# Reading a nanobody interface, swap by swap

A tryptophan is the lone aromatic residue in a site built mostly from loops on the target, a DUF2917 domain-containing protein from Xanthomonadales. The binder modelled against this site is a nanobody.

Target sequence: MGLSDAPIASRAKGTISGWEPGTEFSLENGQVWKVLKGKLRLDSPRESPEIRVVPGIAGRWFLEVDPELPKARVYRID

Starting nanobody: QVQLQESGGGLVQAGGSLRLSCTASGRTDSINLVGWFRQAPGKDREFVAAILWSSDSSDNAGSVKGRFTISRDNAKNTVYLQMNSLKPEDTAVYYCAALSSFSAFSTDNLDYWGQGTQVTVSS

Folding the sequences together gives this model.
């Protein structure tokens, strides 16, 4: 039906400096997402950034800290 | 394997300034982020500011933006919090904290904590 079509938007808890496989993002909406693939070091740390988790093909999910930067492939663990 | 020691706290009048220092020792090459949290009486610890250990890039909590500046001196393994335009609401114990991973810099994830230094701002 399209219930999973919309991106999930929430602030991340804490200051984010990057990610790698195994990194966990705890969101203020109560969800916890874990990085499956992707590694990135941010040029600057970001306090409680607004992030988006977007659905992809085949039930995949991608986490976006910055729309101009690569996304991390993530899965929900809460 | 990392020890953090805060200094520079004290009593200051509203509108005044203080500079806090946090000196790291031990396996300091493993540190990713260093920063400050504060805890007012009866409140939870709250984020103040963080800086990358290896660069001058930093971010601050909105409540202190424009008044507090975090900086570092690699030669001394020291991070500073310059606190200007202090208000009574800034009264708290200030804790230095460090993180060696990409975990979020938050109270639940931190690897190392200092013992804290009291800042008291009188009206």
């Amino acid at each position: 039906m399209g219930l999973s079509d919309a991106p999930i938007a929430s602030r991340a808890k804490g200051t984010i400096s990057g990610w790698e496989p195994g990194t966990e993002f705890s969101l203020e909406n109560g969800q916890v997402w874990k990085v499956l693939k992707g590694k990135l070091r941010l040029d600057s740390p970001r306090e409680s950034p607004e992030i988006r988790v977007v659905p992809g093909i085949a039930g995949r999910w991608f986490l976006e800290v910055d729309p101009e930067l690569p996304k991390a492939r993530v899965y929900r663990i809460d | 394997q990392v020890q953090l020691q805060e200094s520079g706290g004290g009593l200051v009048q509203a509108g005044g300034s203080l500079r806090l220092s946090c000196t790291a020792s031990g396996r300091t090459d493993s540190i990713n982020l260093v920063g400050w949290f504060r805890q007012a009486p009866g409140k939870d610890r709250e984020f103040v500011a963080a800086i990358l250990w290896s660069s001058d890039s930093s971010d601050n909590a909105g409540s202190v933006k424009g008044r507090f500046t975090i900086s570092r001196d690699n030669a001394k393994n020291t991070v500073y919090l310059q606190m200007n335009s202090l208000k009574p609401e800034d009264t708290a114990v200030y804790y230095c904290a460090a993180l060696s991973s990409f975990s979020a810099f938050s109270t639940d994830n931190l690897d190392y904590w200092g013992q804290g230094t009291q800042v008291t701002v009188s009206s």

Every structure and outcome here reflects a computed view of the interface, and none comes from an experiment. Residues are numbered sequentially along each chain, without an antibody scheme.

At the start, the nanobody's three binding loops, CDR1 to CDR3, meet two stretches of the target, G14 to E20 and R41 to E47. Each design makes one swap in the running best, which is initially the starting nanobody.

## Design 1: S106G

The binder's S106, in CDR3, only grazes target G14. Of the running best and the S106G variant, the running best is by far the better predicted binder.

The variant cannot be placed reliably on the target. So faint a contact hardly explains this, but glycine may make the loop too flexible.

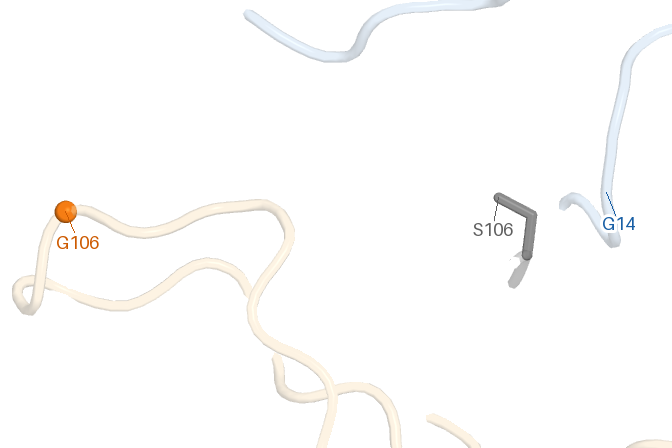
S106G laid onto the earlier design's pose beside target G14, with the old side chain gray, the new residue orange and the target blue. The close-ups each come from a single predicted structure, whose polar contacts are dashed; the text counts only contacts that most of the models share.

## Design 2: S57V

In CDR2, S57 hydrogen-bonds to the backbone of target D43 and rests against target S44. In the S57V variant, predicted recognition of the target is much poorer, so serine stays.

No dependable binding pose emerges. Valine has no hydroxyl, and probably leaves a polar backbone group without its partner.

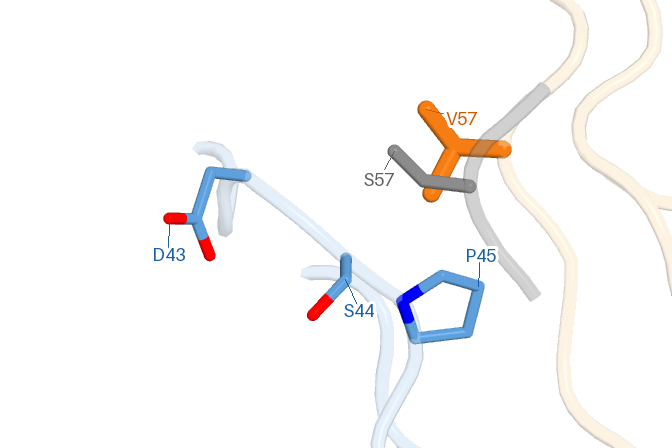
S57V with target D43, S44 and P45.

## Design 3: F105L

F105, in CDR3, lies against target T15, and their backbones share a hydrogen bond. The F105L variant's predicted affinity decreases, and the swap is dropped.

Leucine keeps the backbone bond but loses the packing. Binder L33 now reaches target T15 and binder D59 reaches target P45, yet these contacts apparently cannot replace the broad aromatic ring.

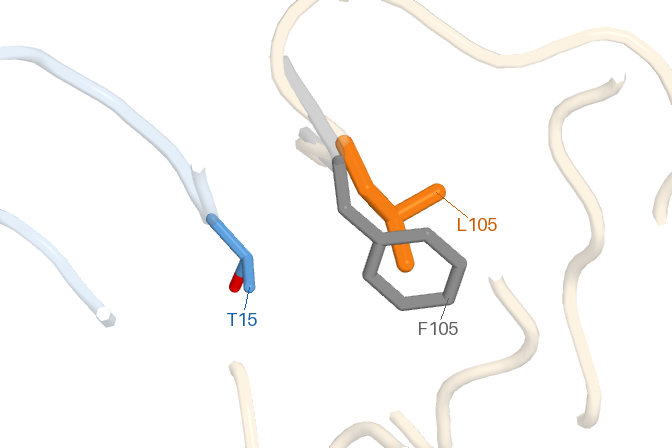
F105L with target T15.

## Design 4: S57T

This swap adds a methyl group to the CDR2 serine that contacts target D43 and S44. The expectation is that S57T leaves binding about unchanged, so the running best stands.

Threonine retains both contacts, although binder N32 loses its hydrogen bond to target R41. Threonine resembles valine in shape, which suggests that valine's trouble is the missing hydroxyl.

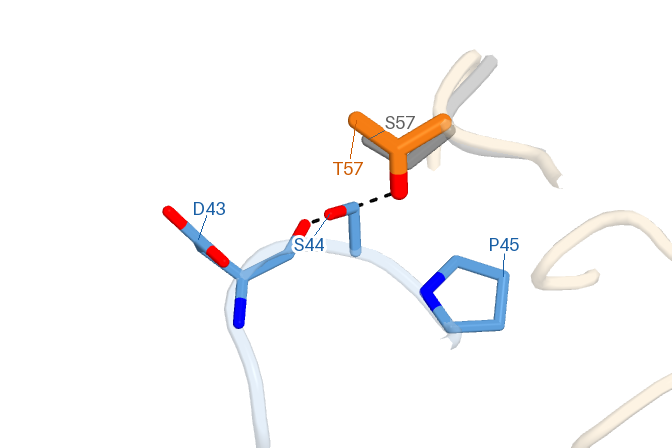
S57T with target D43, S44 and P45.

## Design 5: N32T

N32, in CDR1, forms hydrogen bonds with target S17 and R41. The prediction for N32T on the target is a severe impairment, and asparagine remains.

The modelled complex is too uncertain to read. Threonine is also polar, but its shorter, branched side chain may not reach where the amide does.

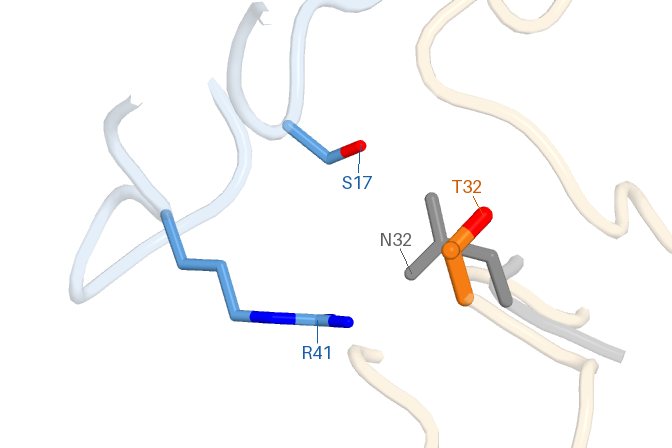
N32T with target S17 and R41.

## Design 6: D59R

CDR2's D59 sits against target E47 and hydrogen-bonds to its backbone. D59R reads as a large loss in predicted affinity and is set aside.

Arginine might seem a natural partner for glutamate, but the variant finds no convincing pose. A likely reason is that aspartate accepts a hydrogen bond from the backbone, which the long, donor-rich arginine cannot do.

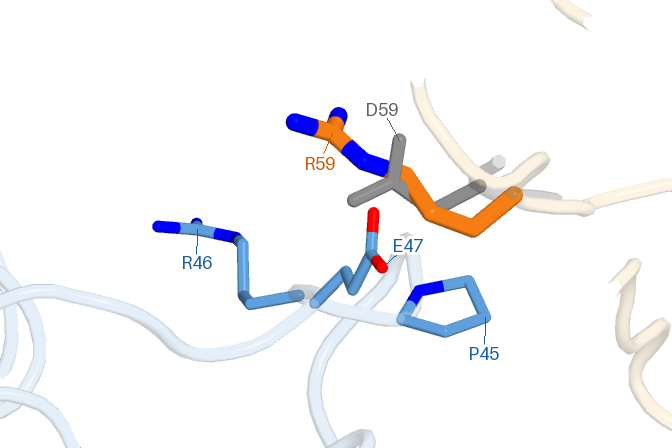
D59R with target P45, R46 and E47.

## Design 7: L52H

L52, in CDR2, makes a nonpolar contact with target P45. Between the running best and the L52H variant, the better predicted binder is the running best.

Histidine still meets the proline and adds a hydrogen bond to target R41. Taking its polar ring out of water may cost more than that bond returns.

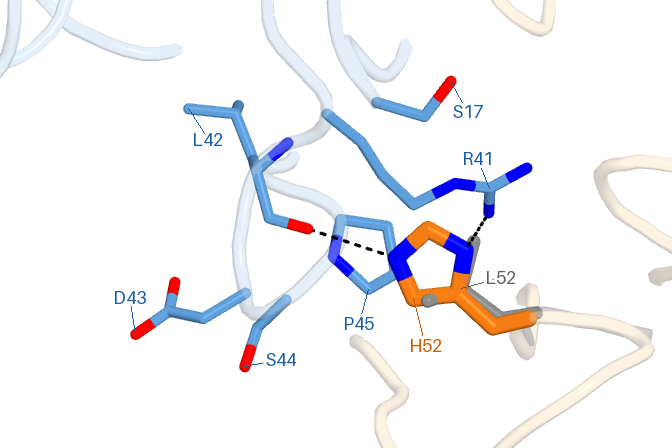
L52H with target S17 and R41 through P45.

## Design 8: S106T

Threonine replaces the CDR3 serine that brushes target G14. In the S106T variant, modelled recognition of the target is better, and it becomes the running best.

T106 only skims target K13 and G14, while binder A104 stops packing against that glycine, so the contacts do not explain the gain. A branched side chain may steady the loop, which would also fit the glycine result.

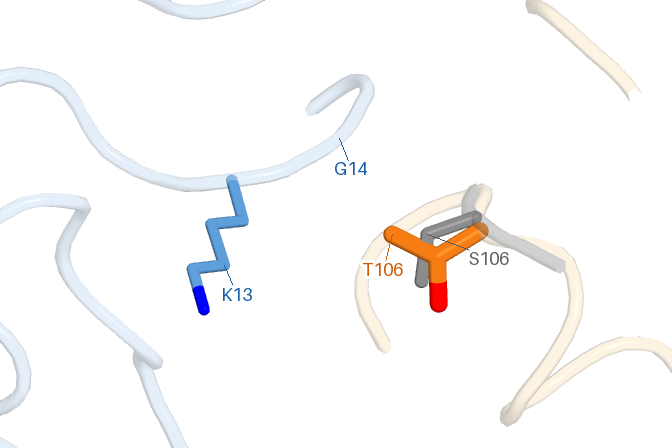
S106T with target K13 and G14.

## Design 9: L52F

With T106 in place, phenylalanine replaces the CDR2 leucine that leans on target P45. The L52F variant's computed affinity increases, and the swap is carried forward.

The ring keeps the proline contact and spreads across target S17, R41, L42 and S44. It seems to fill space between the two target stretches, without histidine's polarity.

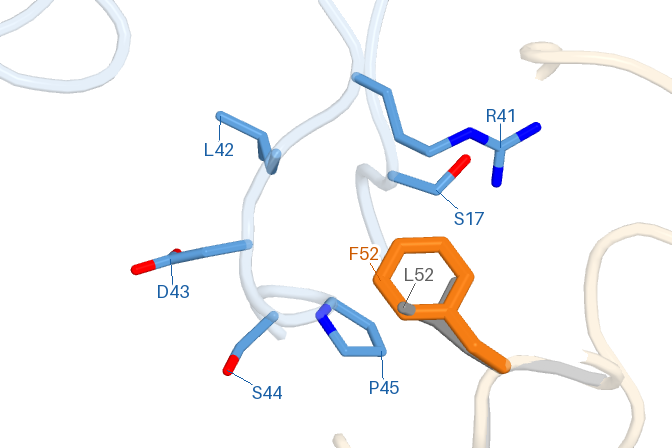
L52F with target S17 and R41 through P45.

## Design 10: F52E

Binder F52 now covers target S17, R41, L42, S44 and P45. F52E is expected to weaken binding greatly, so phenylalanine stays.

No trustworthy pose results. Glutamate could in principle pair with target R41, but losing the ring and burying a charge probably outweigh any attraction.

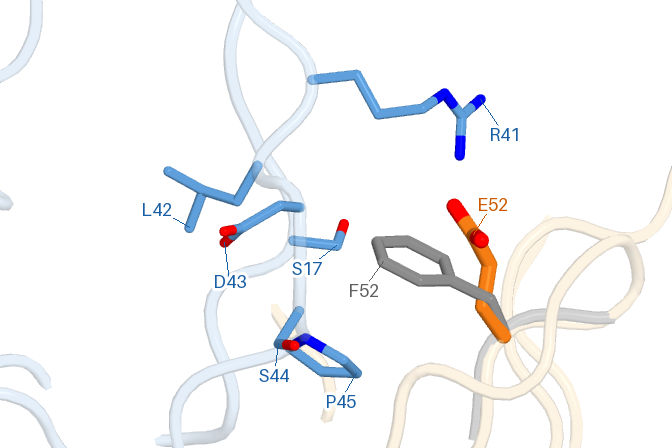
F52E laid onto the earlier design's pose, with target S17 and R41 through P45.

## Design 11: D59Y

Tyrosine replaces the CDR2 aspartate that bonds to the backbone of target E47. For D59Y on the target, the forecast is a major impairment, and the running best holds.

The variant's placement is unresolved. Arginine and tyrosine differ in charge but are both bulky, suggesting that this position needs a compact hydrogen-bond acceptor.

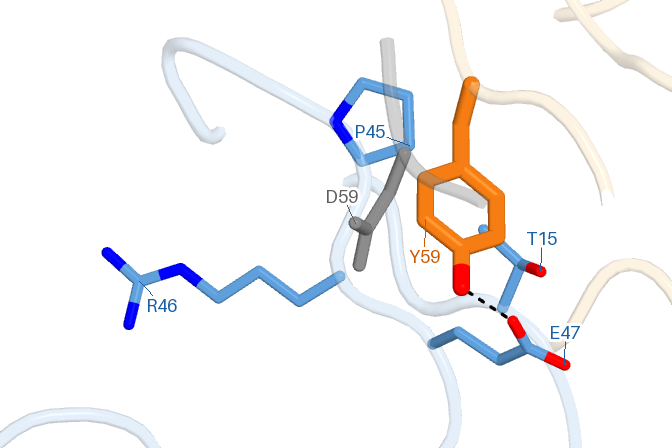
D59Y with target T15, P45, R46 and E47.

## Design 12: S103N

S103, in CDR3, makes only glancing contact with target T15. The read on S103N is no real difference in predicted affinity, so serine is kept.

Asparagine lightly touches target T15, T23 and E24. These fringe contacts are presumably too loose to matter.

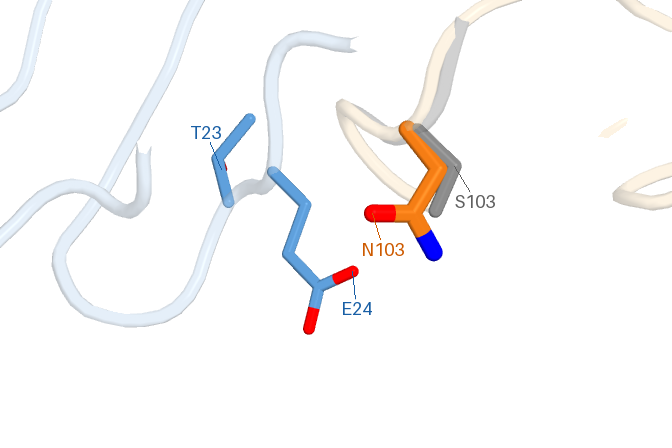
S103N with target T23 and E24.

## Design 13: F52Y

This swap adds a hydroxyl to the CDR2 ring lying over target S17, R41, L42, S44 and P45. Of the running best and the F52Y variant, neither is predicted to bind better, and F52 remains.

Tyrosine preserves the packing and hydrogen-bonds to the backbones of target S17 and L42. Those bonds may simply repay the ones lost with water.

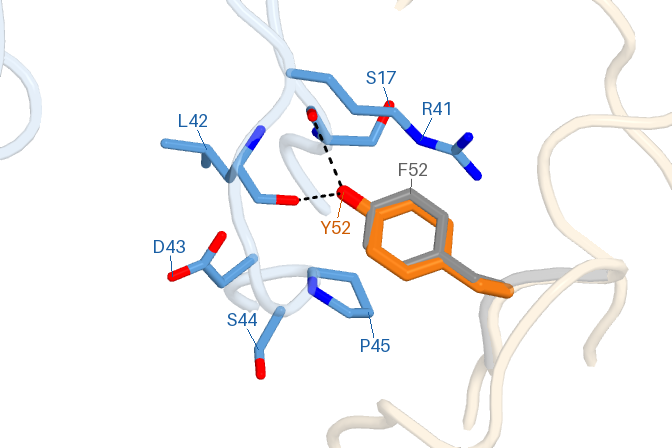
F52Y with target S17 and R41 through P45.

## Design 14: F102Y

CDR3's F102 lies across target S17, G18, W19, E20 and R41. In the F102Y variant, predicted recognition is intact but no better, so the swap is not adopted.

Tyrosine meets the same residues. The ring likely does the work, with little help from the hydroxyl.

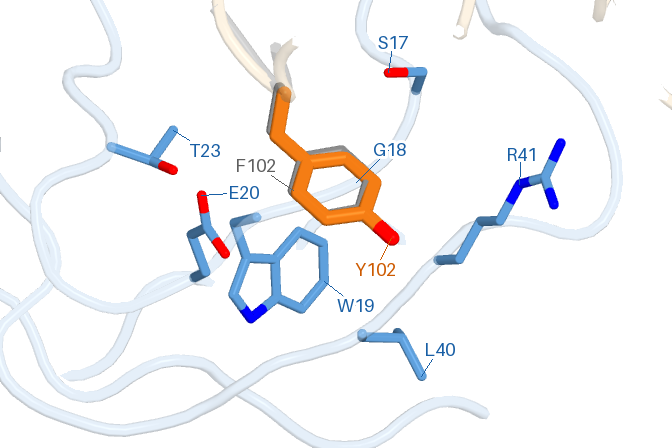
F102Y with target S17 through E20, T23, L40 and R41.

## Design 15: L110I

L110, in CDR3, has no lasting contact with the target. The L110I variant's predicted affinity increases, making it the running best.

Isoleucine makes no steady contact either, so the interface offers no explanation. An effect on the shape of CDR3 is possible but speculative.

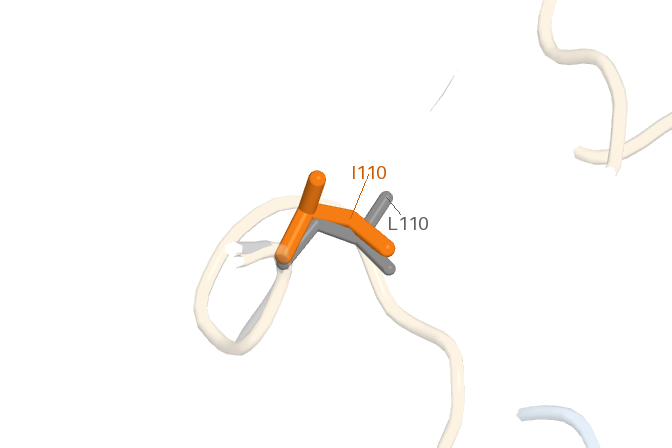
L110I, with no target residue close enough to draw.

## Design 16: F52L

With T106 and I110 present, leucine returns in place of the CDR2 ring that spans target S17, R41, L42, S44 and P45. The expectation is that F52L weakens binding, and it is discarded.

Leucine packs only against target P45, and binder S54 loses a hydrogen bond it makes to target R41 in the running best. This reversal supports the idea that the ring's wider coverage matters.

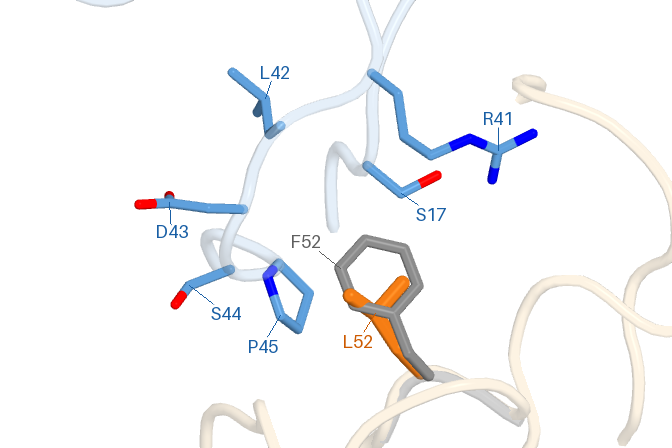
F52L with target S17 and R41 through P45.

## Design 17: F52E

Glutamate replaces the same binder ring between target S17 and P45, this time with I110 in the binder. The computed verdict for F52E on the target is a severe impairment, leaving the running best unchanged.

Again there is no reliable pose. The CDR3 swap apparently cannot offset a charge at this packing position.

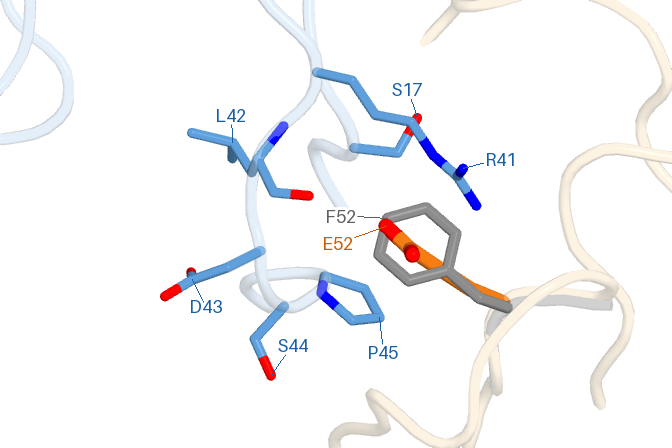
F52E laid onto the earlier design's pose, beside target S17 and R41 through P45.

## Design 18: S57R

Arginine replaces the CDR2 serine that bonds to the backbone of target D43 and touches target S44. S57R reads as no real change in predicted affinity, so serine stays.

Arginine gives up that bond, but lies against both residues and hydrogen-bonds to target S44. Taken with threonine and valine, this suggests that hydrogen bonding matters more here than size.

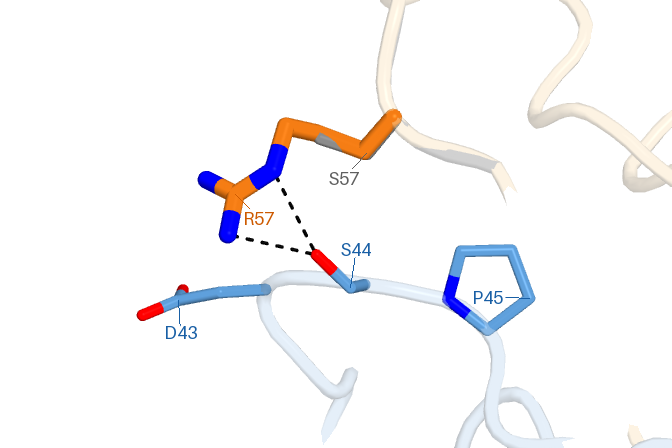
S57R with target D43, S44 and P45.

## The final design: L52F+S106T+L110I

The overall best is design 15, carrying L52F+S106T+L110I. It is predicted to bind far better than the starting nanobody, and its interface is modelled with confidence.

Final nanobody: QVQLQESGGGLVQAGGSLRLSCTASGRTDSINLVGWFRQAPGKDREFVAAIFWSSDSSDNAGSVKGRFTISRDNAKNTVYLQMNSLKPEDTAVYYCAALSSFSAFTTDNIDYWGQGTQVTVSS

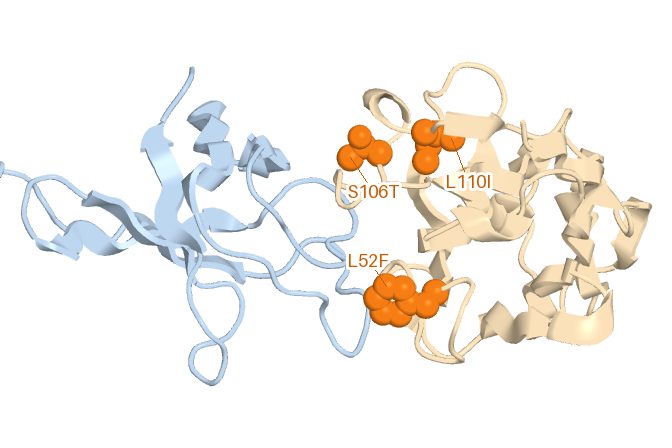
The whole final complex, with the target pale blue, the binder pale orange and the side chains that differ from the start as orange spheres.

## What this target wants from a binder

The predictions favor aromatic rings laid against the target's loops. Phenylalanine or tyrosine suits binder position 52, between target S17 and the R41 to P45 stretch, and position 102, beside target W19. At binder position 105, phenylalanine is preferred to leucine against target T15.

They also favor particular polar groups on the binder: asparagine at 32 for target S17, aspartate at 59 for the backbone of target E47, and a hydrogen-bonding side chain at 57. Binder T106 and I110 help, perhaps indirectly through CDR3 shape. Binder L33, F47 and S54 also contact the target, but their preferences are untested.

The binder choices to avoid are glutamate or histidine at 52, valine at 57, bulky residues at 59, threonine at 32 and glycine at 106. An extra hydrogen bond or a nearby opposite charge is not enough, by itself, to improve predicted binding.